Client: The site on this CARDB domain-containing protein from unclassified Halobacteriales mixes acidic side chains with exposed aromatic and aliphatic ones. How does a nanobody cover the greasy parts without leaving charges unpaired?

The target is MDLRIDNFGNESHDVSVRIIKNGSTVTYKNNLTIEPAGSDGYTRLILEDVIDAPGEYEIRATVDGKYSDSVTWTIGERYTETASEQWEVNLDWQEAIVVKRVANM

The starting nanobody is QVQLVESGGGLVQPGGSLRLSCVDSRSNSNVYRSNWYRQAPGKERELVAALIVGRSAKYADSVKGRFTISRDNAKNTVYLQMRDLKPEDTAVYYCNLFDENEDGPTPWGQGTQVTVSS

In silico complex, binder last:
């Protein structure tokens, strides 16, 4: 299971991603910079294989050390059970960062 | 490859209103995000409004309270209602859409010119 991070704004942002399995175990941690929107009106980063087993996962994103949001996903053997497929980290500038689950495979 | 068709632009006086349309002619689209951008001469294209399925619409601070984005699913059309227009709103306006069935957004169309001049 992959995560997709999109920046629709004209500024770069530092994004910290953490994934906590079953309320206790950090199974993924990444700090990255996403560049401003490109010629197509966005810039995208793919975080590959961030979840590879069933469980209950909290996915937390922090943007620029200030703006945080999280989602809890329950992942079954078929990746068919989830609370939400995407969410957005609220910024001062409207929805410049969007995080989306990629459910393929 | 289908481009979106933006329309509804024109010349208006300050304080005027326009409604822009973004028509999607694809027959099997499943749009989850709709964006309006604008580009003034000599400036970068900027996001001004976004509509995400299941969420409240979002706006750039410069247009908040004056612009409203909406979608008519039956017509596959996204609108930008612009009120209290100002000279600084003068730009070519573009839409793009993100579809669950596609990896990227729709290609840019020709855009629609909005000119606010006394």
């Amino acid at each position: 299971m992959d995560l997709r991070i999109d920046n629709f704004g004209n500024e770069s942002h530092d994004v910290s991603v953490r994934i906590i399995k079953n309320g206790s175990t950090v199974t993924y941690k990444n700090n990255l910079t996403i560049e401003p929107a490109g010629s197509d009106g966005y810039t995208r980063l793919i975080l590959e294989d961030v979840i590879d087993a069933p469980g209950e996962y909290e996915i937390r994103a922090t943007v620029d050390g200030k703006y945080s949001d999280s989602v809890t996903w329950t992942i079954g053997e078929r990746y068919t059970e989830t609370a939400s497929e995407q969410w957005e980290v609220n910024l001062d500038w409207q929805e410049a960062i969007v995080v989306k689950r990629v459910a393929n495979m | 490859q289908v481009q979106l068709v933006e329309s509804g632009g024109g010349l208006v006086q300050p304080g005027g209103s326009l409604r822009l349309s973004c028509v999607d002619s694809r027959s099997n689209s499943n749009v989850y995000r709709s964006n309006w951008y604008r580009q003034a001469p000599g400036k970068e294209r900027e996001l001004v409004a976004a509509l995400i399925v299941g969420r409240s619409a979002k706006y750039a601070d410069s247009v908040k309270g004056r612009f409203t984005i909406s979608r008519d699913n039956a017509k596959n059309t996204v609108y930008l209602q612009m009120r209290d227009l100002k000279p600084e709103d003068t730009a070519v306006y573009y839409c793009n859409l993100f579809d669950e069935n596609e990896d990227g957004p729709t290609p840019w169309g020709q855009g629609t010119q909005v000119t606010v001049s006394s």

Consultant: It needs to match both shape and charge. All structures and outcomes here are computed rather than measured, with each effect inferred by comparing how modelled interfaces rate. Numbering is sequential along each chain, with no antibody scheme.

Client: What does Lys58Asn/Glu100Leu do to the starting binder?

Consultant: It ranks worse. In CDR2, Lys58 only grazes target Asn90 and Glu95, while Glu100 in CDR3 forms a salt bridge with target Lys100. Both charges go, but the variant has no reliable placement, so its new contacts are unknown.

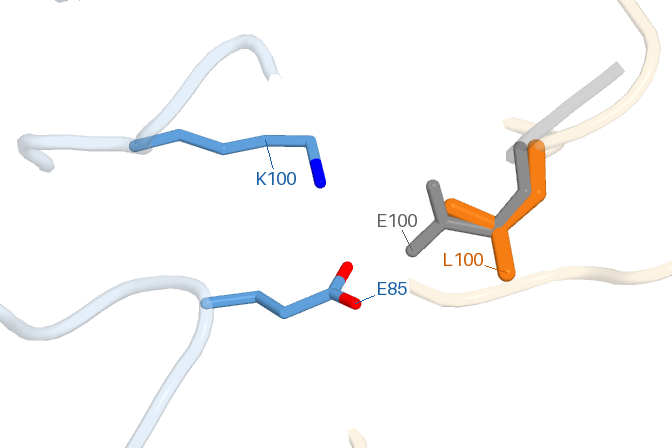
Glu100Leu overlaid on the earlier pose near target Glu85 and Lys100, with the old side chain gray, the new one orange and target residues blue. Dashes in these pictures mark polar contacts in a single prediction; some don't hold up in repeat predictions, and the text doesn't count them.

Client: And Tyr32His/Arg33Asn, in CDR1?

Consultant: Predicted binding is far weaker. Tyr32 rests against target Gln86 and Lys100, and Arg33 lies on target Phe8 while pairing with Glu88 and Glu95. Short, neutral asparagine cannot form those salt bridges, a plausible cost, though the smaller ring at 32 may also matter.

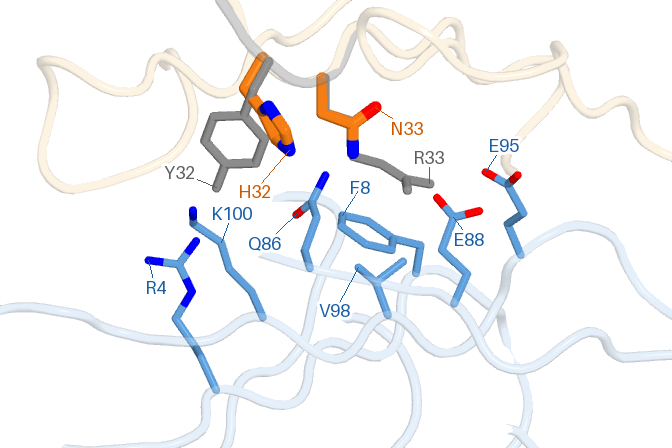
Tyr32His/Arg33Asn overlaid on the earlier pose near target Phe8, Gln86, Glu88, Glu95 and Lys100.

Client: What about Tyr59Trp/Glu100Pro?

Consultant: The calculation disfavors it. Tyr59 in CDR2 has no lasting target contact, and proline removes the bridge to target Lys100 while constraining CDR3. With the pose uncertain, either change could be responsible.

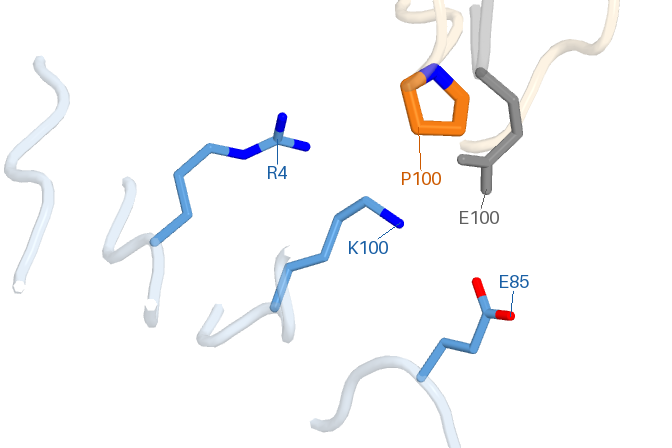
Glu100Pro overlaid on the earlier pose near target Arg4, Glu85 and Lys100.

Client: How does Tyr32Phe/Arg55Met fare?

Consultant: It is predicted to impair binding. Arg55 in CDR2 hydrogen-bonds to the backbone of target Gln86 and leans on Trp87. Methionine's side chain cannot donate that bond, and phenylalanine lacks the hydroxyl of Tyr32. Either polar group may be missed.

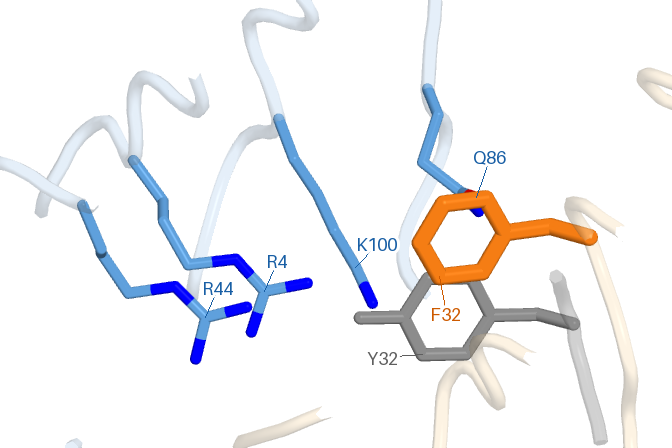
Tyr32Phe with target Arg4, Arg44, Gln86 and Lys100.

Client: And Ile52Asn/Tyr59Phe?

Consultant: This design ranks far worse. Ile52 in CDR2 sits against target Glu88, whereas Tyr59 has no regular partner. Losing the nonpolar surface at 52 seems the likelier cause, though no dependable pose confirms it.

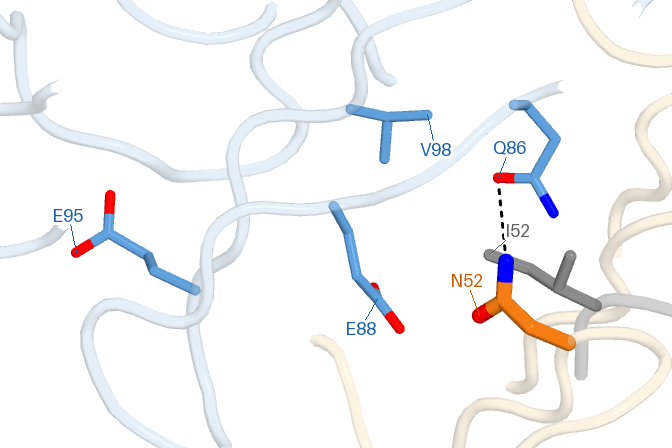
Ile52Asn with target Gln86, Glu88, Glu95 and Val98.

Client: What happens with Ala50Tyr/Asp103Glu?

Consultant: It is predicted to destabilize the complex greatly. Ala50 in CDR2 just brushes target Glu95, and a large ring may not fit there. Asp103 in CDR3 bonds to target Arg44 through its own backbone, which glutamate could also do, so that contact does not explain the result.

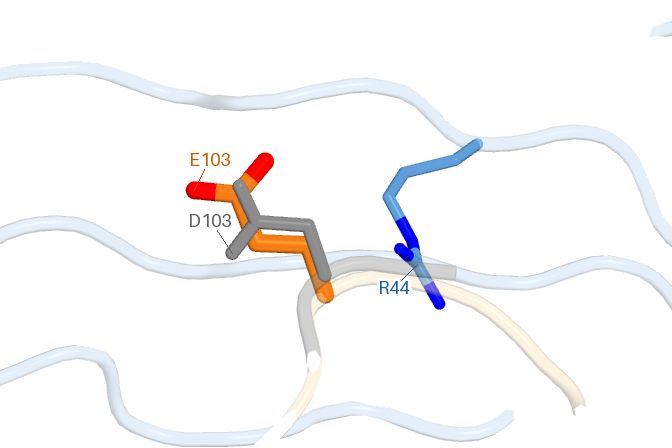
Asp103Glu with target Arg44.

Client: And Gly104Arg/Pro105Gly, also in CDR3?

Consultant: Predicted binding is weaker. Gly104 skims target Tyr42 and Arg44, and Pro105 lies against the Tyr42 ring. The changes remove that proline surface and put a positive charge near target Arg44, either of which could unsettle the loop.

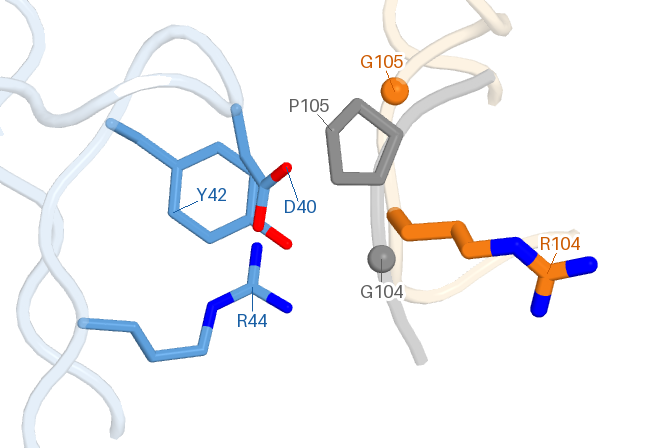
Gly104Arg/Pro105Gly with target Asp40, Tyr42 and Arg44.

Client: What about Tyr59Gln/Glu100Thr?

Consultant: It ranks far better and becomes the best design so far, so both changes carry forward. Thr100 gives up the bridge to target Lys100 and settles against Val102, which suits its methyl group, while Gln59 lightly touches target Trp93.

The whole pose shifts. Binder Tyr32 gains a hydrogen bond to target Glu88, Arg33 a salt bridge to target Asp92, and Arg45 a backbone bond to target Asn10. Arg45 and Arg55 lose their bonds to the backbone of target Ser39 and Gln86, respectively. The bridge from Glu100 is therefore dispensable, yet removing it is not enough, since the leucine and proline designs rank worse.

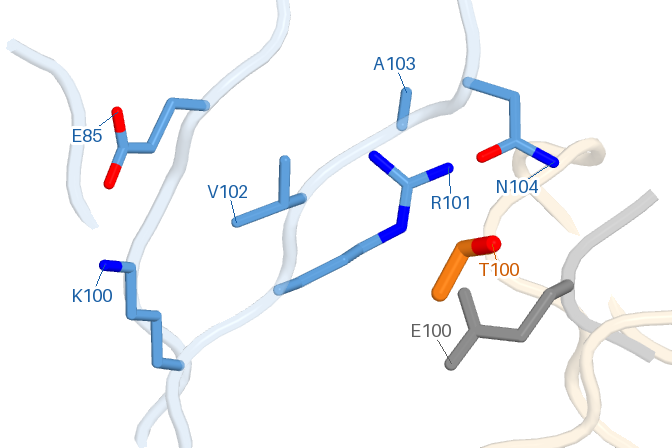
Glu100Thr with target Glu85, Lys100, Arg101, Val102, Ala103 and Asn104.

Client: On that design, what does Lys58Arg/Asn101Asp do?

Consultant: The calculation favors it, making this the best design so far, with both changes kept. In the shifted pose, Lys58 lies along target Trp93 and Ile97 and pairs with Glu95. Arg58 keeps these partners and also bridges to target Asp92, as its broad guanidinium group can serve neighboring acids. In CDR3, Asn101 grazes target Asn104, while Asp101 has no consistent contact. That points to the arginine, without isolating it.

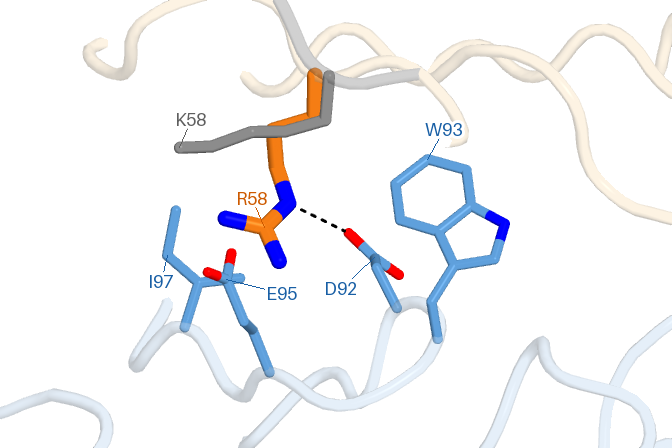
Lys58Arg with target Asp92, Trp93, Glu95 and Ile97.

Client: And Val31Ile/Gln59Tyr?

Consultant: Predicted binding is essentially unchanged, so neither is kept. Val31 in CDR1 shares a backbone hydrogen bond with target Asn104, whereas Ile31 only brushes target Ala103. Either residue at 59 just touches target Trp93. This hints that Thr100 matters more than Gln59 in the earlier gain.

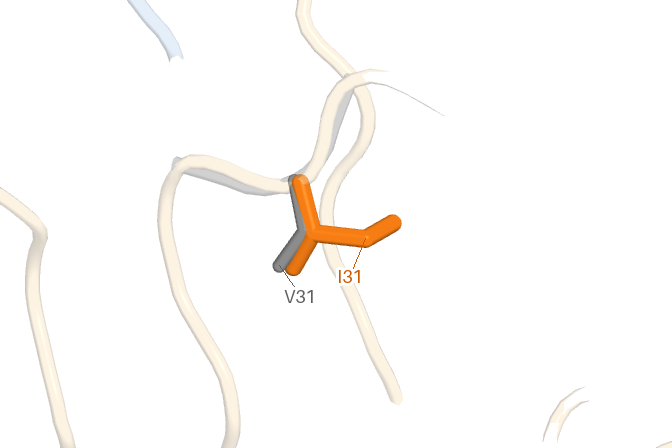
Val31Ile, with no target residue close enough to be drawn.

Client: How about Tyr32Arg/Gly104Val?

Consultant: It ranks far worse. Tyr32 now hydrogen-bonds to target Glu88 and nestles against Val99 and Arg101. Arginine might pair with the acid, but it loses the ring and brings like charges together. Valine may also strain CDR3 where Gly104 passes target Tyr42.

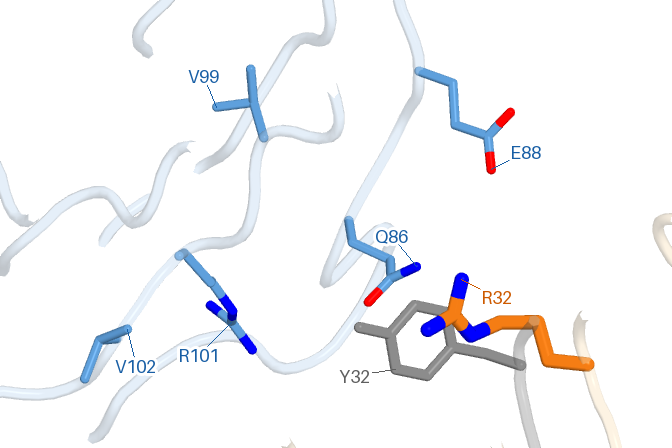
Tyr32Arg with target Gln86, Glu88, Val99, Arg101 and Val102.

Client: And Tyr32Trp/Phe98Thr?

Consultant: The calculation strongly disfavors it, leaving the pose unresolved. Tryptophan is bulkier than Tyr32 and lacks its hydroxyl for target Glu88. Phe98 in CDR3 fits against target Phe8 and Tyr42, an aromatic patch that threonine is probably too small to cover.

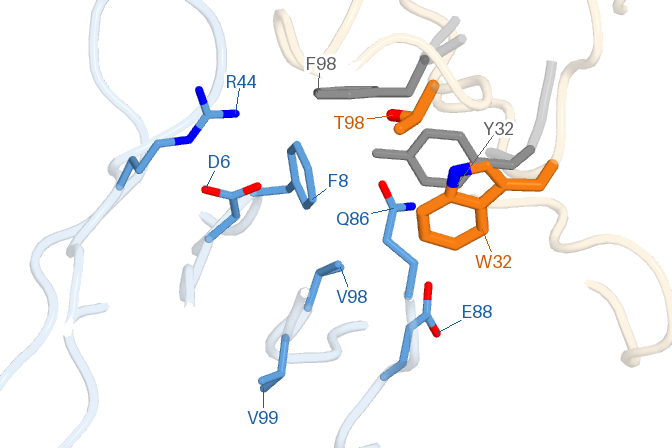
Tyr32Trp/Phe98Thr with target Phe8, Arg44, Glu88 and Val99.

Client: What does Asn35Leu/Arg55Trp give?

Consultant: Much weaker predicted binding. Asn35 in CDR1 hardly meets target Phe8, but Arg55 now pairs with target Asp69, lies along Ile97 and bonds to the Val98 backbone. Tryptophan offers nonpolar surface without the charge, so it probably fills only part of that role.

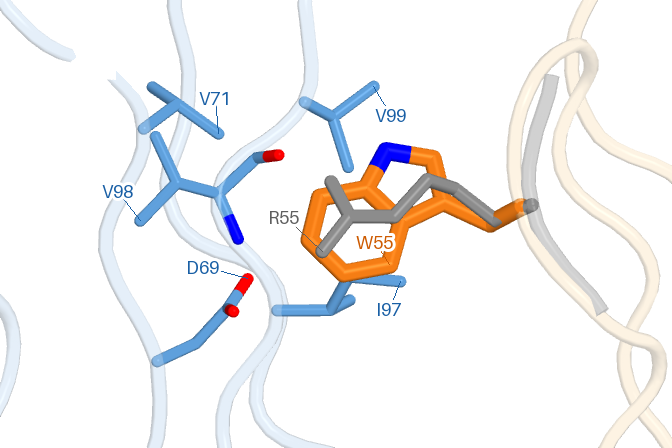
Arg55Trp overlaid on the earlier pose near target Asp69, Val71, Ile97, Val98 and Val99.

Client: And Ala50Arg/Arg58Leu?

Consultant: It is predicted to impair binding severely. Leucine cannot keep the salt bridges from Arg58 to target Asp92 and Glu95. Ala50 is close to that same Asp92, yet arginine there does not rescue the design. As with tyrosine at 50, room may be lacking.

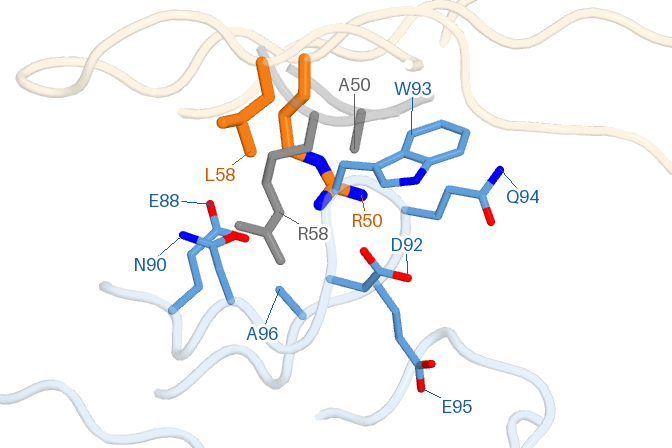
Ala50Arg/Arg58Leu with target Asn90, Asp92, Trp93 and Glu95.

Client: What about Val31Gln/Tyr32Asp?

Consultant: This one ranks far worse, with no trustworthy pose. Glutamine could in principle keep the backbone bond from Val31 to target Asn104. Aspartate removes the Tyr32 ring and places an acid near target Glu88, making it the likelier problem.

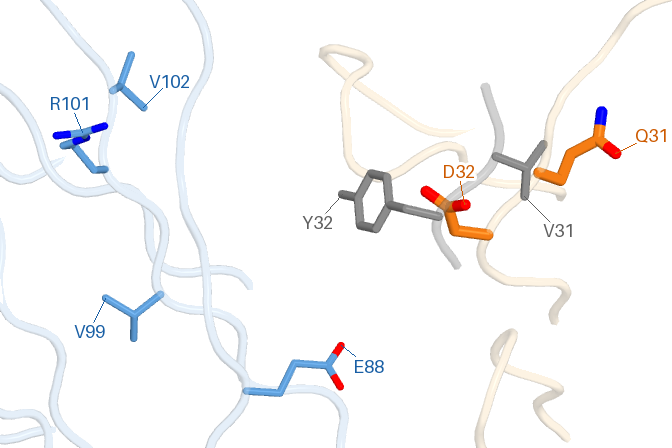
Val31Gln/Tyr32Asp with target Glu88, Val99, Arg101 and Val102.

Client: And Arg58Tyr/Asp103Ser?

Consultant: It is predicted to destabilize the complex markedly. Tyr58 merely grazes target Glu95, without the arginine's salt bridges. Ser103 makes backbone bonds to target Arg4 and Arg44 but loses the salt bridge that Asp103 forms with Arg4 in the best design so far. The pose moves, and framework Leu47 gains contacts with target Phe8 and Asn10. However, Tyr32 loses target Glu88 and Arg101, and Arg33 loses its bond to target Asn90. The missing charge pairs may be what holds the earlier pose.

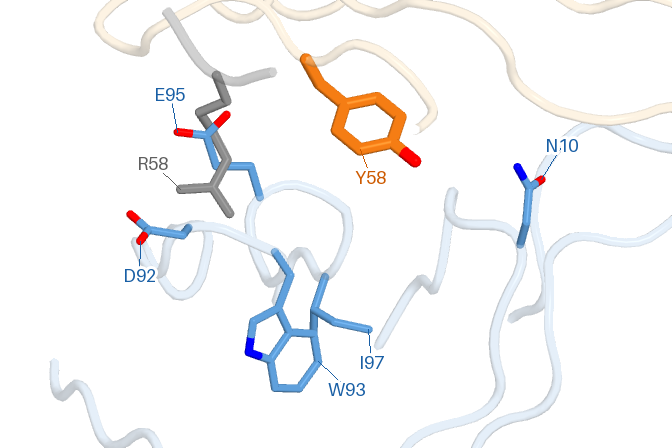
Arg58Tyr with target Asn10, Asp92, Trp93, Glu95 and Ile97.

Client: Which design is best overall?

Consultant: The one carrying Lys58Arg/Tyr59Gln/Glu100Thr/Asn101Asp. It ranks far better than the start and has a confidently modelled interface, though whether it really binds is unknown.

Its sequence is QVQLVESGGGLVQPGGSLRLSCVDSRSNSNVYRSNWYRQAPGKERELVAALIVGRSARQADSVKGRFTISRDNAKNTVYLQMRDLKPEDTAVYYCNLFDTDEDGPTPWGQGTQVTVSS

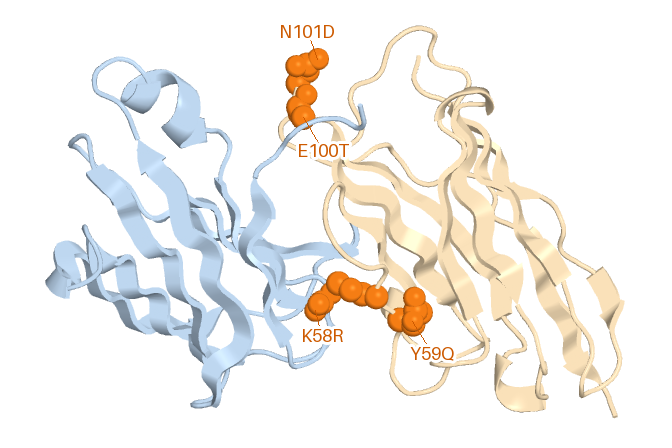
The whole final complex, with the target pale blue, the binder pale orange and side chains that differ from the start as orange spheres.

Client: So what does this target want from a binder?

Consultant: The predictions favor arginines at binder positions 33, 55 and 58, which pair with target Asp69, Asp92 and Glu95 while covering nearby nonpolar surface. They favor tyrosine at 32, with its hydroxyl on target Glu88 and its ring against Val99 and Arg101. Ile52 covers target Ile97 and Val99, Phe98 and Pro105 meet the aromatic patch, and Asp103 answers target Arg4. At 100, small, neutral threonine suits target Val102. The framework contributes too, with Leu47 and Ala60 against target Trp93, and Tyr37 and Trp108 against target Gly41.

Position 59 appears to tolerate glutamine or tyrosine. The predictions argue against neutralizing those arginines, replacing Tyr32, making 52 polar, shrinking Phe98 or enlarging Ala50 and Gly104. Because the changes come in pairs, each single-position preference remains an inference.